# Mutating a minibinder against a Pseudomonas YagK/YfjJ domain-containing protein

The target is a YagK/YfjJ domain-containing protein from Pseudomonas.

Target sequence: MASRIVEVNVMDGYKINGGVGKPIIEDAMKAFIQQVEVYRAHYTSGVTVIRFDLALPAHMADNKDPAAETAMISEFFKKLKERLGYKINGEIKKIIYAWVREVETRKKGHFHCYIGLPRRKVRAPGVVSSEAGEGNGKMGLIEEIWKSITDDGRVWYSKTHIITNAAKLQKAIYHISYLAKARGKTYAANAGHRNWGSSRLKPAA

Starting binder: RRWRRDGDDENEEDLDPDEREMRREFQAIVDRELRKARRRGDEEMIDLLEFQEFQFFGGPEAEEELDDYPNR

Here is the predicted structure of the unmutated complex.
């Protein structure tokens, strides 16, 4: 029931950014690994992962509301999936994703996220700019959607991984493992509300 | 200068053709948006675009924290 915390630097055969003094939320990390692996197996020509962050709007800075925050991130991924393609019977065959709520007390509220797409559907990740959406690739779309939900929430680009072989997969999973970092007492204080979420794909038969 | 002029976390000669194409496309987008921001004197956007460029070409550790993003 409660998430298990582990201090390991290898999980499911992958090196991760964990170890002594670097606690990892085991269920989250396993979910992220499973999603990327299953998706990579479906798209043998490659997968592109884009990591990005979504800042909560300013009016929520002084007034923590985990349910409202979760509703915002859920609506974001709902809209993003709609814009990136058809839903296929509740399965997200055109995209994988994850989000983690930042809960460290000295940081402003935000989400750490990734999306994954077939490599050939991403020419470039694009950039966040003042003319979001148009001609700015996936990051422009992400900014358009987040602003439509939050009005003034900011979007920050982090990294793009082009996963075409085992070494690139390993690098991507290492970077993604930052999302699974356990954040101590603040994480426990949000008990009863999810601090992370991800797409759910079934392993190939 | 704060930014490296090339990627330093991978050997560019070993990139597959799709990675080279994506790097070219990303650079073209950044250059276009930088020209727009410079024409309007938008120093905040210039800093943001240059940081995004660094994130794209930099190593894995460059993306672990957002504390040094402009206006965070």
């Amino acid at each position: 029931m409660a998430s298990r915390i582990v201090e390991v630097n290898v999980m499911d055969g992958y090196k991760i950014n964990g170890g002594v003094g670097k606690p990892i939320i085991e269920d989250a990390m396993k979910a992220f690994i499973q999603q990327v692996e299953v998706y990579r197996a479906h798209y043998t020509s490659g997968v592109t992962v884009i990591r990005f962050d979504l800042a909560l709007p300013a009016h929520m800075a002084d007034n923590k509301d985990p349910a409202a925050e979760t509703a915002m991130i859920s609506e974001f991924f709902k809209k993003l999936k709609e814009r990136l393609g058809y839903k296929i019977n509740g399965e997200i065959k055109k995209i994988i994703y994850a989000w983690v709520r930042e809960v460290e007390t000295r940081k402003k509220g935000h989400f750490h996220c990734y999306i994954g797409l077939p490599r050939r559907k991403v020419r470039a990740p694009g950039v966040v700019s003042s003319e979001a959406g148009e001609g700015n690739g996936k990051m422009g779309l992400i900014e358009e959607i987040w602003k439509s939900i939050t009005d003034d929430g900011r979007v920050w680009y982090s990294k793009t991984h082009i996963i075409t072989n085992a070494a690139k997969l390993q690098k991507a999973i290492y970077h993604i493992s930052y999302l699974a970092k356990a954040r101590g007492k603040t994480y426990a204080a949000n008990a009863g509300h999810r601090n992370w979420g991800s797409s759910r794909l079934k392993p190939a038969a | 200068r704060r930014w490296r002029r090339d990627g330093d976390d991978e050997n560019e000669e070993d990139l597959d053709p799709d990675e080279r194409e994506m790097r070219r496309e990303f650079q073209a987008i950044v250059d276009r948006e930088l020209r727009k921001a410079r024409r309007r004197g938008d120093e905040e956007m210039i800093d943001l675009l240059e940081f995004q460029e660094f994130q794209f070409f930099g190593g894995p550790e460059a993306e672990e924290e957002l504390d040094d993003y402009p206006n965070r």

All structures and outcomes here are computed predictions, and none has been measured experimentally.

## Step 1: Met45Glu

The mutation under evaluation is Met45Glu, and the result is predicted to bind more tightly than the starting design. In binder helix 2, Met45 rests against target Ser129 and Ser130. Glutamate keeps these contacts and adds a hydrogen bond to the Ser130 backbone, which suggests that this polar loop suits a hydrogen-bond acceptor. Elsewhere, binder Leu48 meets target Val128 and binder Asp67 forms a salt bridge with target Lys107, while binder Arg32 loses its hydrogen bond to target Gly135. Glu45 is carried forward.

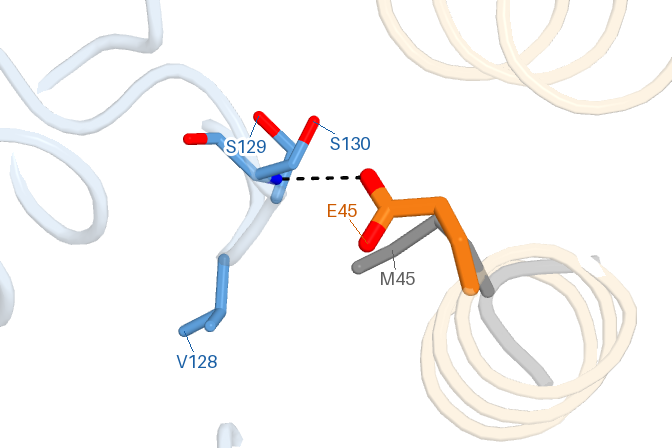
Met45Glu beside target Val128, Ser129 and Ser130, with the old side chain in gray, the new one in orange and target residues in blue. Throughout, dashed lines are the polar contacts of just the one model drawn; the description keeps to bonds found in a majority of the models.

## Step 2: Gly58Ala

Gly58Ala is annotated as probably a much worse binder than the best design so far, according to the prediction. Either residue in this binder loop hydrogen-bonds through its backbone to target Lys159, and binder Pro60 and Glu63 even gain contacts with target His175. The contacts do not explain the drop. Gly58 stays.

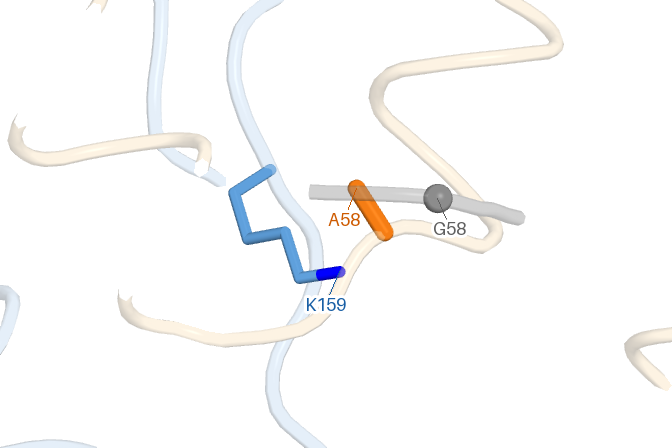
Gly58Ala beside target Lys159.

## Step 3: Gln55Met

The comment on Gln55Met is that it seems to help predicted binding. In binder helix 2, Gln55 lies against target Tyr157 and hydrogen-bonds to the backbone of target Ser158. Methionine gives up that bond and packs against both residues, so a flexible nonpolar side chain may fit this strand better. Binder Glu65 also gains polar contacts with target Lys107 and His110, and binder Pro70 reaches target Trp156, although binder Glu21 loses its salt bridge to target Arg123. Met55 is kept.

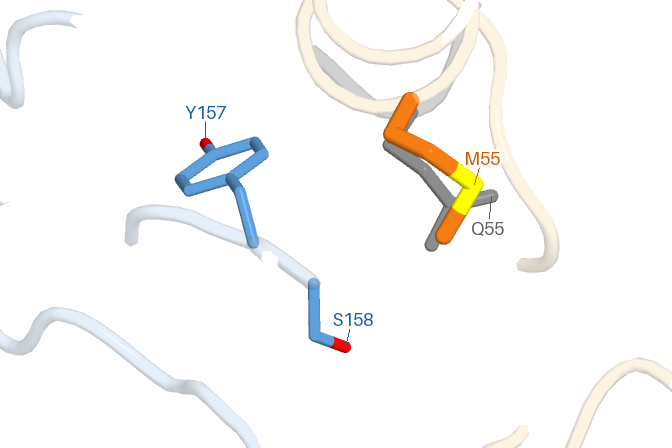
Gln55Met with target Tyr157 and Ser158.

## Step 4: Glu25Met+Glu33Gln

For Glu25Met+Glu33Gln, the computed call is far worse. Both positions lie in binder helix 1, where Glu25 forms a salt bridge with target Arg123 and Glu33 only grazes target Val127, Ser129 and Asn136. The variant docks differently, with Met25 against target Lys171 and Gln33 hydrogen-bonded to the backbone of target Tyr157. Losing the charge pair may release the original arrangement, but the effects of the two mutations cannot be separated. Neither is kept.

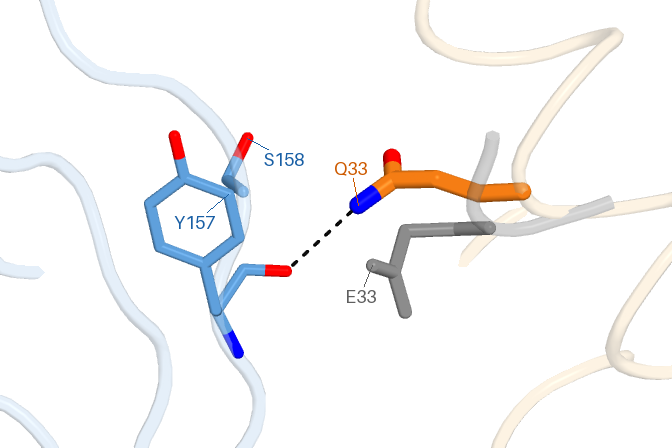
Glu33Gln near target Tyr157 and Ser158, with the old binder overlaid on the new pose.

## Step 5: Gly58Ala

With Met55 now present, Gly58Ala is expected to come out far behind the best design so far. In this background, binder Gly58 has no stable contact with the target. Ala58 and binder Phe56 gain backbone hydrogen bonds to target Lys159, while binder Met22 loses its packing against target Val122 and Arg123. The gain at the loop may come at the expense of helix 1. Gly58 stays.

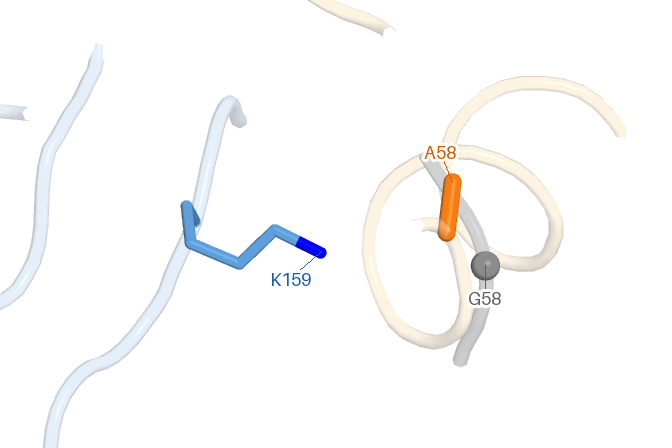
Gly58Ala and target Lys159 in close-up.

## Step 6: Phe56Ile

Here Phe56Ile is evaluated, and the result is modelled as a far looser binder than the best design so far. Phe56, in binder helix 2, sits against target Pro125 and Tyr157, both good partners for an aromatic ring. The isoleucine variant cannot be placed reliably on the target. A smaller, branched side chain probably cannot replace the ring's broad face. The mutation is dropped.

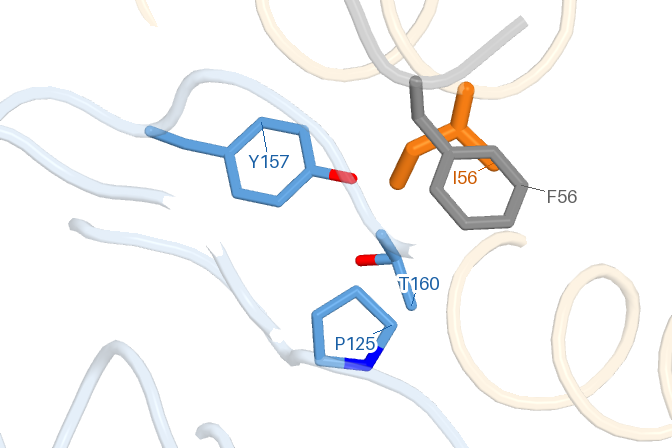
Phe56Ile overlaid on the earlier design's pose, with target Pro125, Tyr157 and Thr160.

## Step 7: Phe56Val+Glu64Tyr

The annotation for Phe56Val+Glu64Tyr predicts a much worse binder. Valine removes the ring that meets target Pro125 and Tyr157, while tyrosine replaces a glutamate in binder helix 3 that just brushes target Tyr178. No dependable pose emerges. Loss of the ring would fit step 6, though Tyr64 may also contribute. Both mutations are discarded.

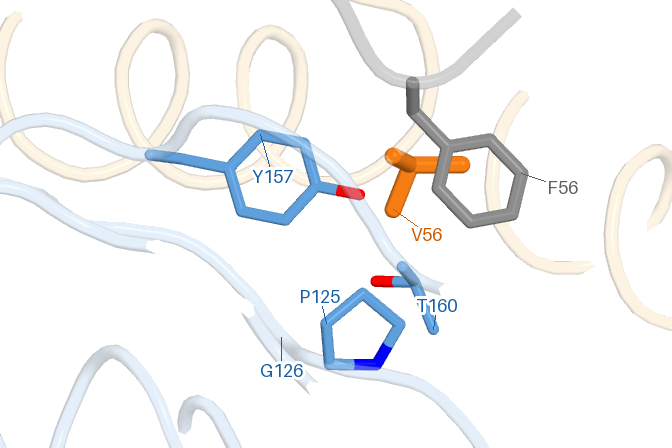
Phe56Val overlaid on the earlier design's pose, with target Pro125, Gly126, Tyr157 and Thr160.

## Step 8: Glu65Thr

The comment on Glu65Thr is that it seems to hurt predicted binding badly. In binder helix 3, Glu65 forms a salt bridge with target Lys107 and a hydrogen bond with target His110, despite lying near the like charge of target Glu102. With threonine, the binder's placement becomes uncertain. Any relief from repulsion is probably outweighed by the lost reach and charge, and threonine also suits helices less well. Glu65 stays.

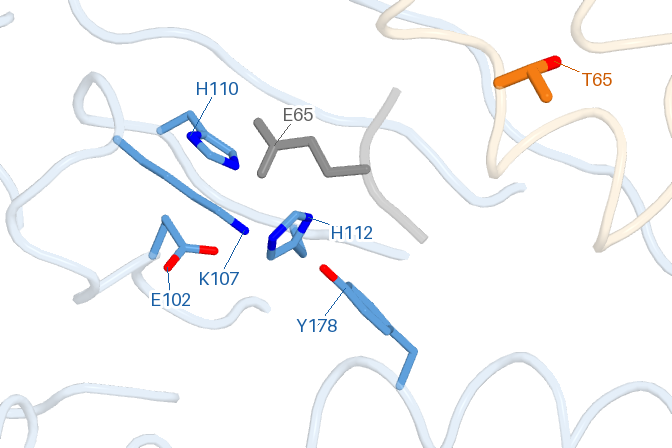
Glu65Thr overlaid on the earlier design's pose, near target Glu102, Lys107 and His110.

## Step 9: Glu25Asp

For Glu25Asp, the predicted call is far worse. Binder Glu25 both lies against target Arg123 and pairs with its charge. Aspartate keeps the charge but is one methylene shorter, and the variant finds no convincing pose. Charge alone therefore seems insufficient, and glutamate's reach or greater preference for helices may matter too. Glu25 is retained.

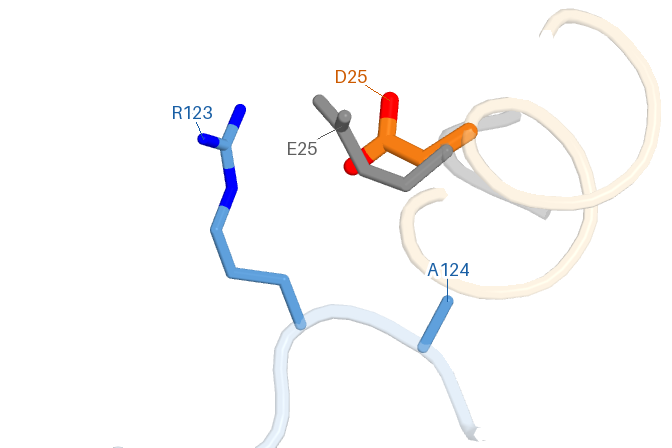
Glu25Asp overlaid on the earlier design's pose, with target Arg123 and Ala124.

## Step 10: Gln52Met

If tested, Gln52Met is expected to fall far behind the best design so far. Gln52, in binder helix 2, nestles against target Val127 and Val128 and hydrogen-bonds to the Val128 backbone. The methionine variant has no reliable docking arrangement. The same exchange is favored at binder position 55, but here the amide's hydrogen bond appears harder to spare. Gln52 stays.

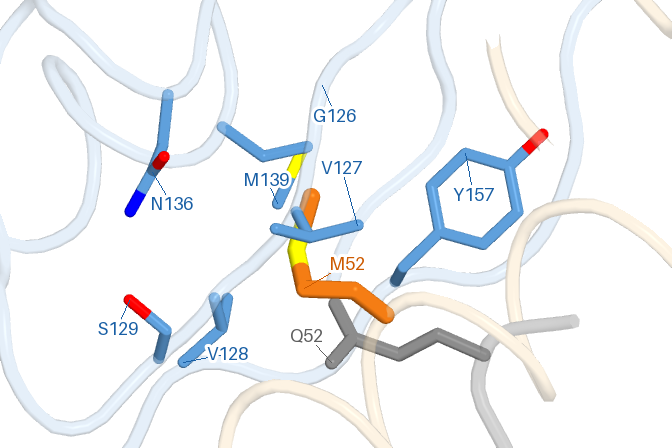
Gln52Met overlaid on the earlier design's pose, near target Val127, Val128 and Tyr157.

## Step 11: Gly58Ala+Pro70Ile

The pair under evaluation is Gly58Ala+Pro70Ile, and it yields a tighter predicted binder than the best design so far. In binder helix 3, Pro70 touches target Trp156, whereas isoleucine reaches target Asp53 as well. The backbones of binder Ala58 and Phe56 gain hydrogen bonds to target Lys159. Binder Pro60 meets target His175 and binder Leu66 meets target Ser158, while helix 1 loses some packing.

This variant differs from that of step 5 only by Pro70Ile, so isoleucine accounts for the reversal, perhaps through broader packing or a less constrained backbone. Whether Ala58 helps alongside it or is merely tolerated is unknown. Both mutations are carried forward.

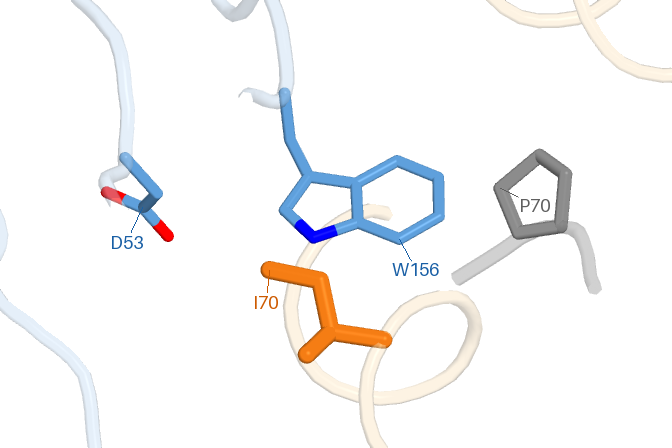
Pro70Ile with target Asp53 and Trp156, with the old binder overlaid on the new pose.

## Step 12: Leu48Phe

Leu48Phe is annotated as probably neutral for predicted binding. Leu48, in binder helix 2, contacts target Val128, Ser129, Ser130 and Trp156. Phenylalanine keeps the valine and tryptophan but leaves the serines. Binder Glu33 and Arg40 pick up contacts with those serines, while binder Glu45 loses a hydrogen bond to Ser130, so gains and losses may cancel. Leu48 stays.

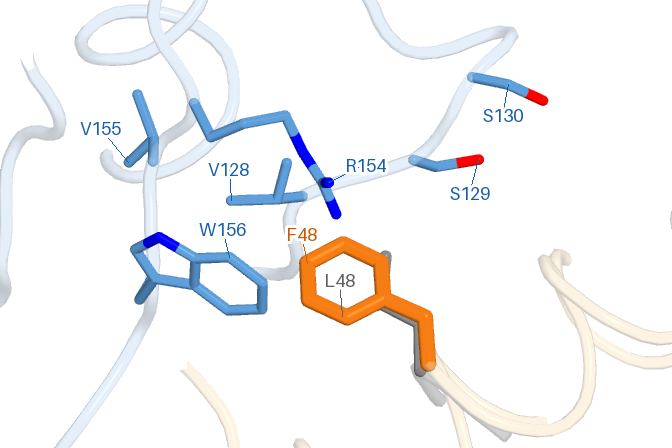
Leu48Phe near target Val128, Ser129, Ser130 and Trp156.

## Step 13: Glu44Leu

The comment on Glu44Leu is that it seems to weaken predicted binding severely. In binder helix 2, Glu44 rests on target Ser130 and forms a salt bridge with target Arg154. Leucine cannot pair with that charge, which plausibly explains why the variant cannot be positioned with confidence. The mutation is dropped.

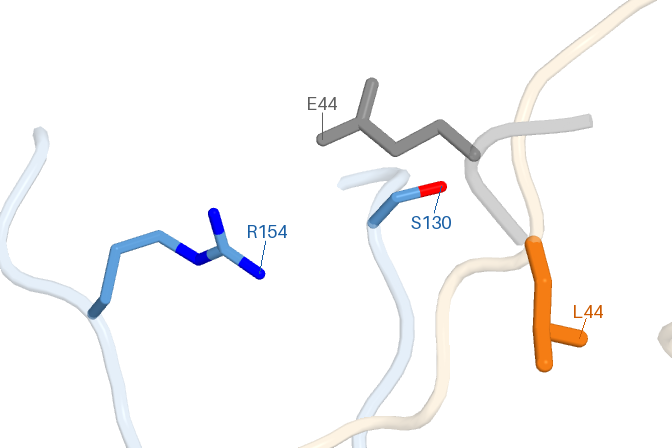
Glu44Leu overlaid on the earlier design's pose, with target Ser130 and Arg154.

## Step 14: Phe56Leu+Arg72Glu

For Phe56Leu+Arg72Glu, the modelled call is much worse. Binder Leu56 keeps the backbone hydrogen bond to target Lys159 but loses the packing against target Pro125 and Tyr157. At the binder's C-terminus, Arg72 only skims target Lys108, whereas Glu72 hydrogen-bonds to it through its own backbone. Binder Glu63 also loses its hold on target His175. The missing ring is a likely cause given step 6, although Arg72Glu is not assessed alone. Neither is kept.

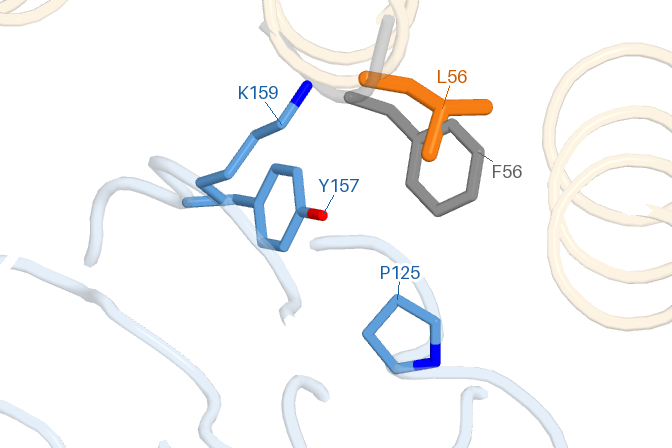
Phe56Leu with target Pro125, Tyr157 and Lys159.

## Step 15: Pro60Leu

If tested, Pro60Leu is expected to come out about level with the best design so far. Pro60, in binder helix 3, leans on target His175. Leucine preserves that contact and extends to target Lys171, but the extra packing apparently adds little. Pro60 stays.

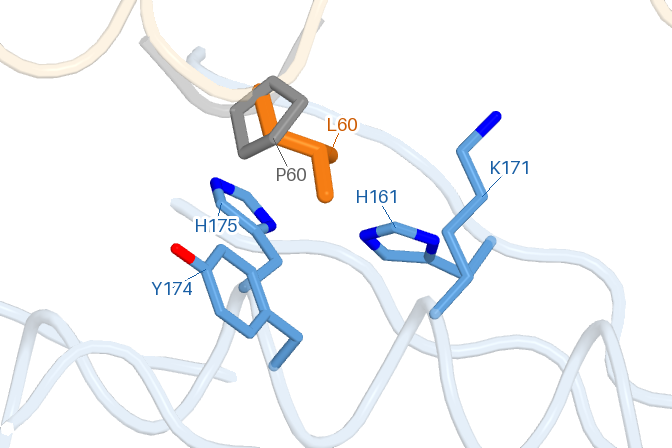
Pro60Leu with target His161, Lys171, Tyr174 and His175.

## What the target wants from a binder

The best design overall comes from step 11. It carries Met45Glu+Gln55Met+Gly58Ala+Pro70Ile, has a confidently modelled interface and is predicted to bind far better than the start.

Final binder: RRWRRDGDDENEEDLDPDEREMRREFQAIVDRELRKARRRGDEEEIDLLEFQEFMFFAGPEAEEELDDYINR

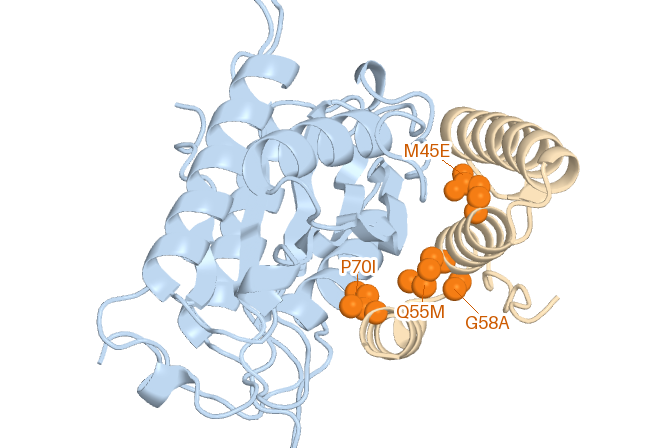
The final complex, with the target in pale blue, the binder in pale orange and side chains that differ from the start as orange spheres.

The predictions favor a largely nonpolar center. Binder Phe56 covers target Pro125 and Tyr157, Met55 lies along the same target strand, and Ile70 packs against target Trp156 and Asp53. Binder Met22, Phe26, Ile29 and Leu49 add packing around target Pro125 and Val127, though these positions are not varied. Binder position 48 accepts leucine or phenylalanine, and position 60 accepts proline or leucine.

Around that center, the predictions favor specific polar partners. Binder Gln52 and Glu45 hydrogen-bond to the target loop from Val128 to Ser130, and binder Glu25 and Glu44 pair with target Arg123 and Arg154, respectively. Glutamate is also favored over threonine at binder position 65, although its contacts do not persist in the final interface.

The predictions argue against replacing the binder's Phe56 ring with smaller aliphatic side chains, shortening Glu25, or making positions 44 and 52 nonpolar. They support Ala58 only in the company of Ile70.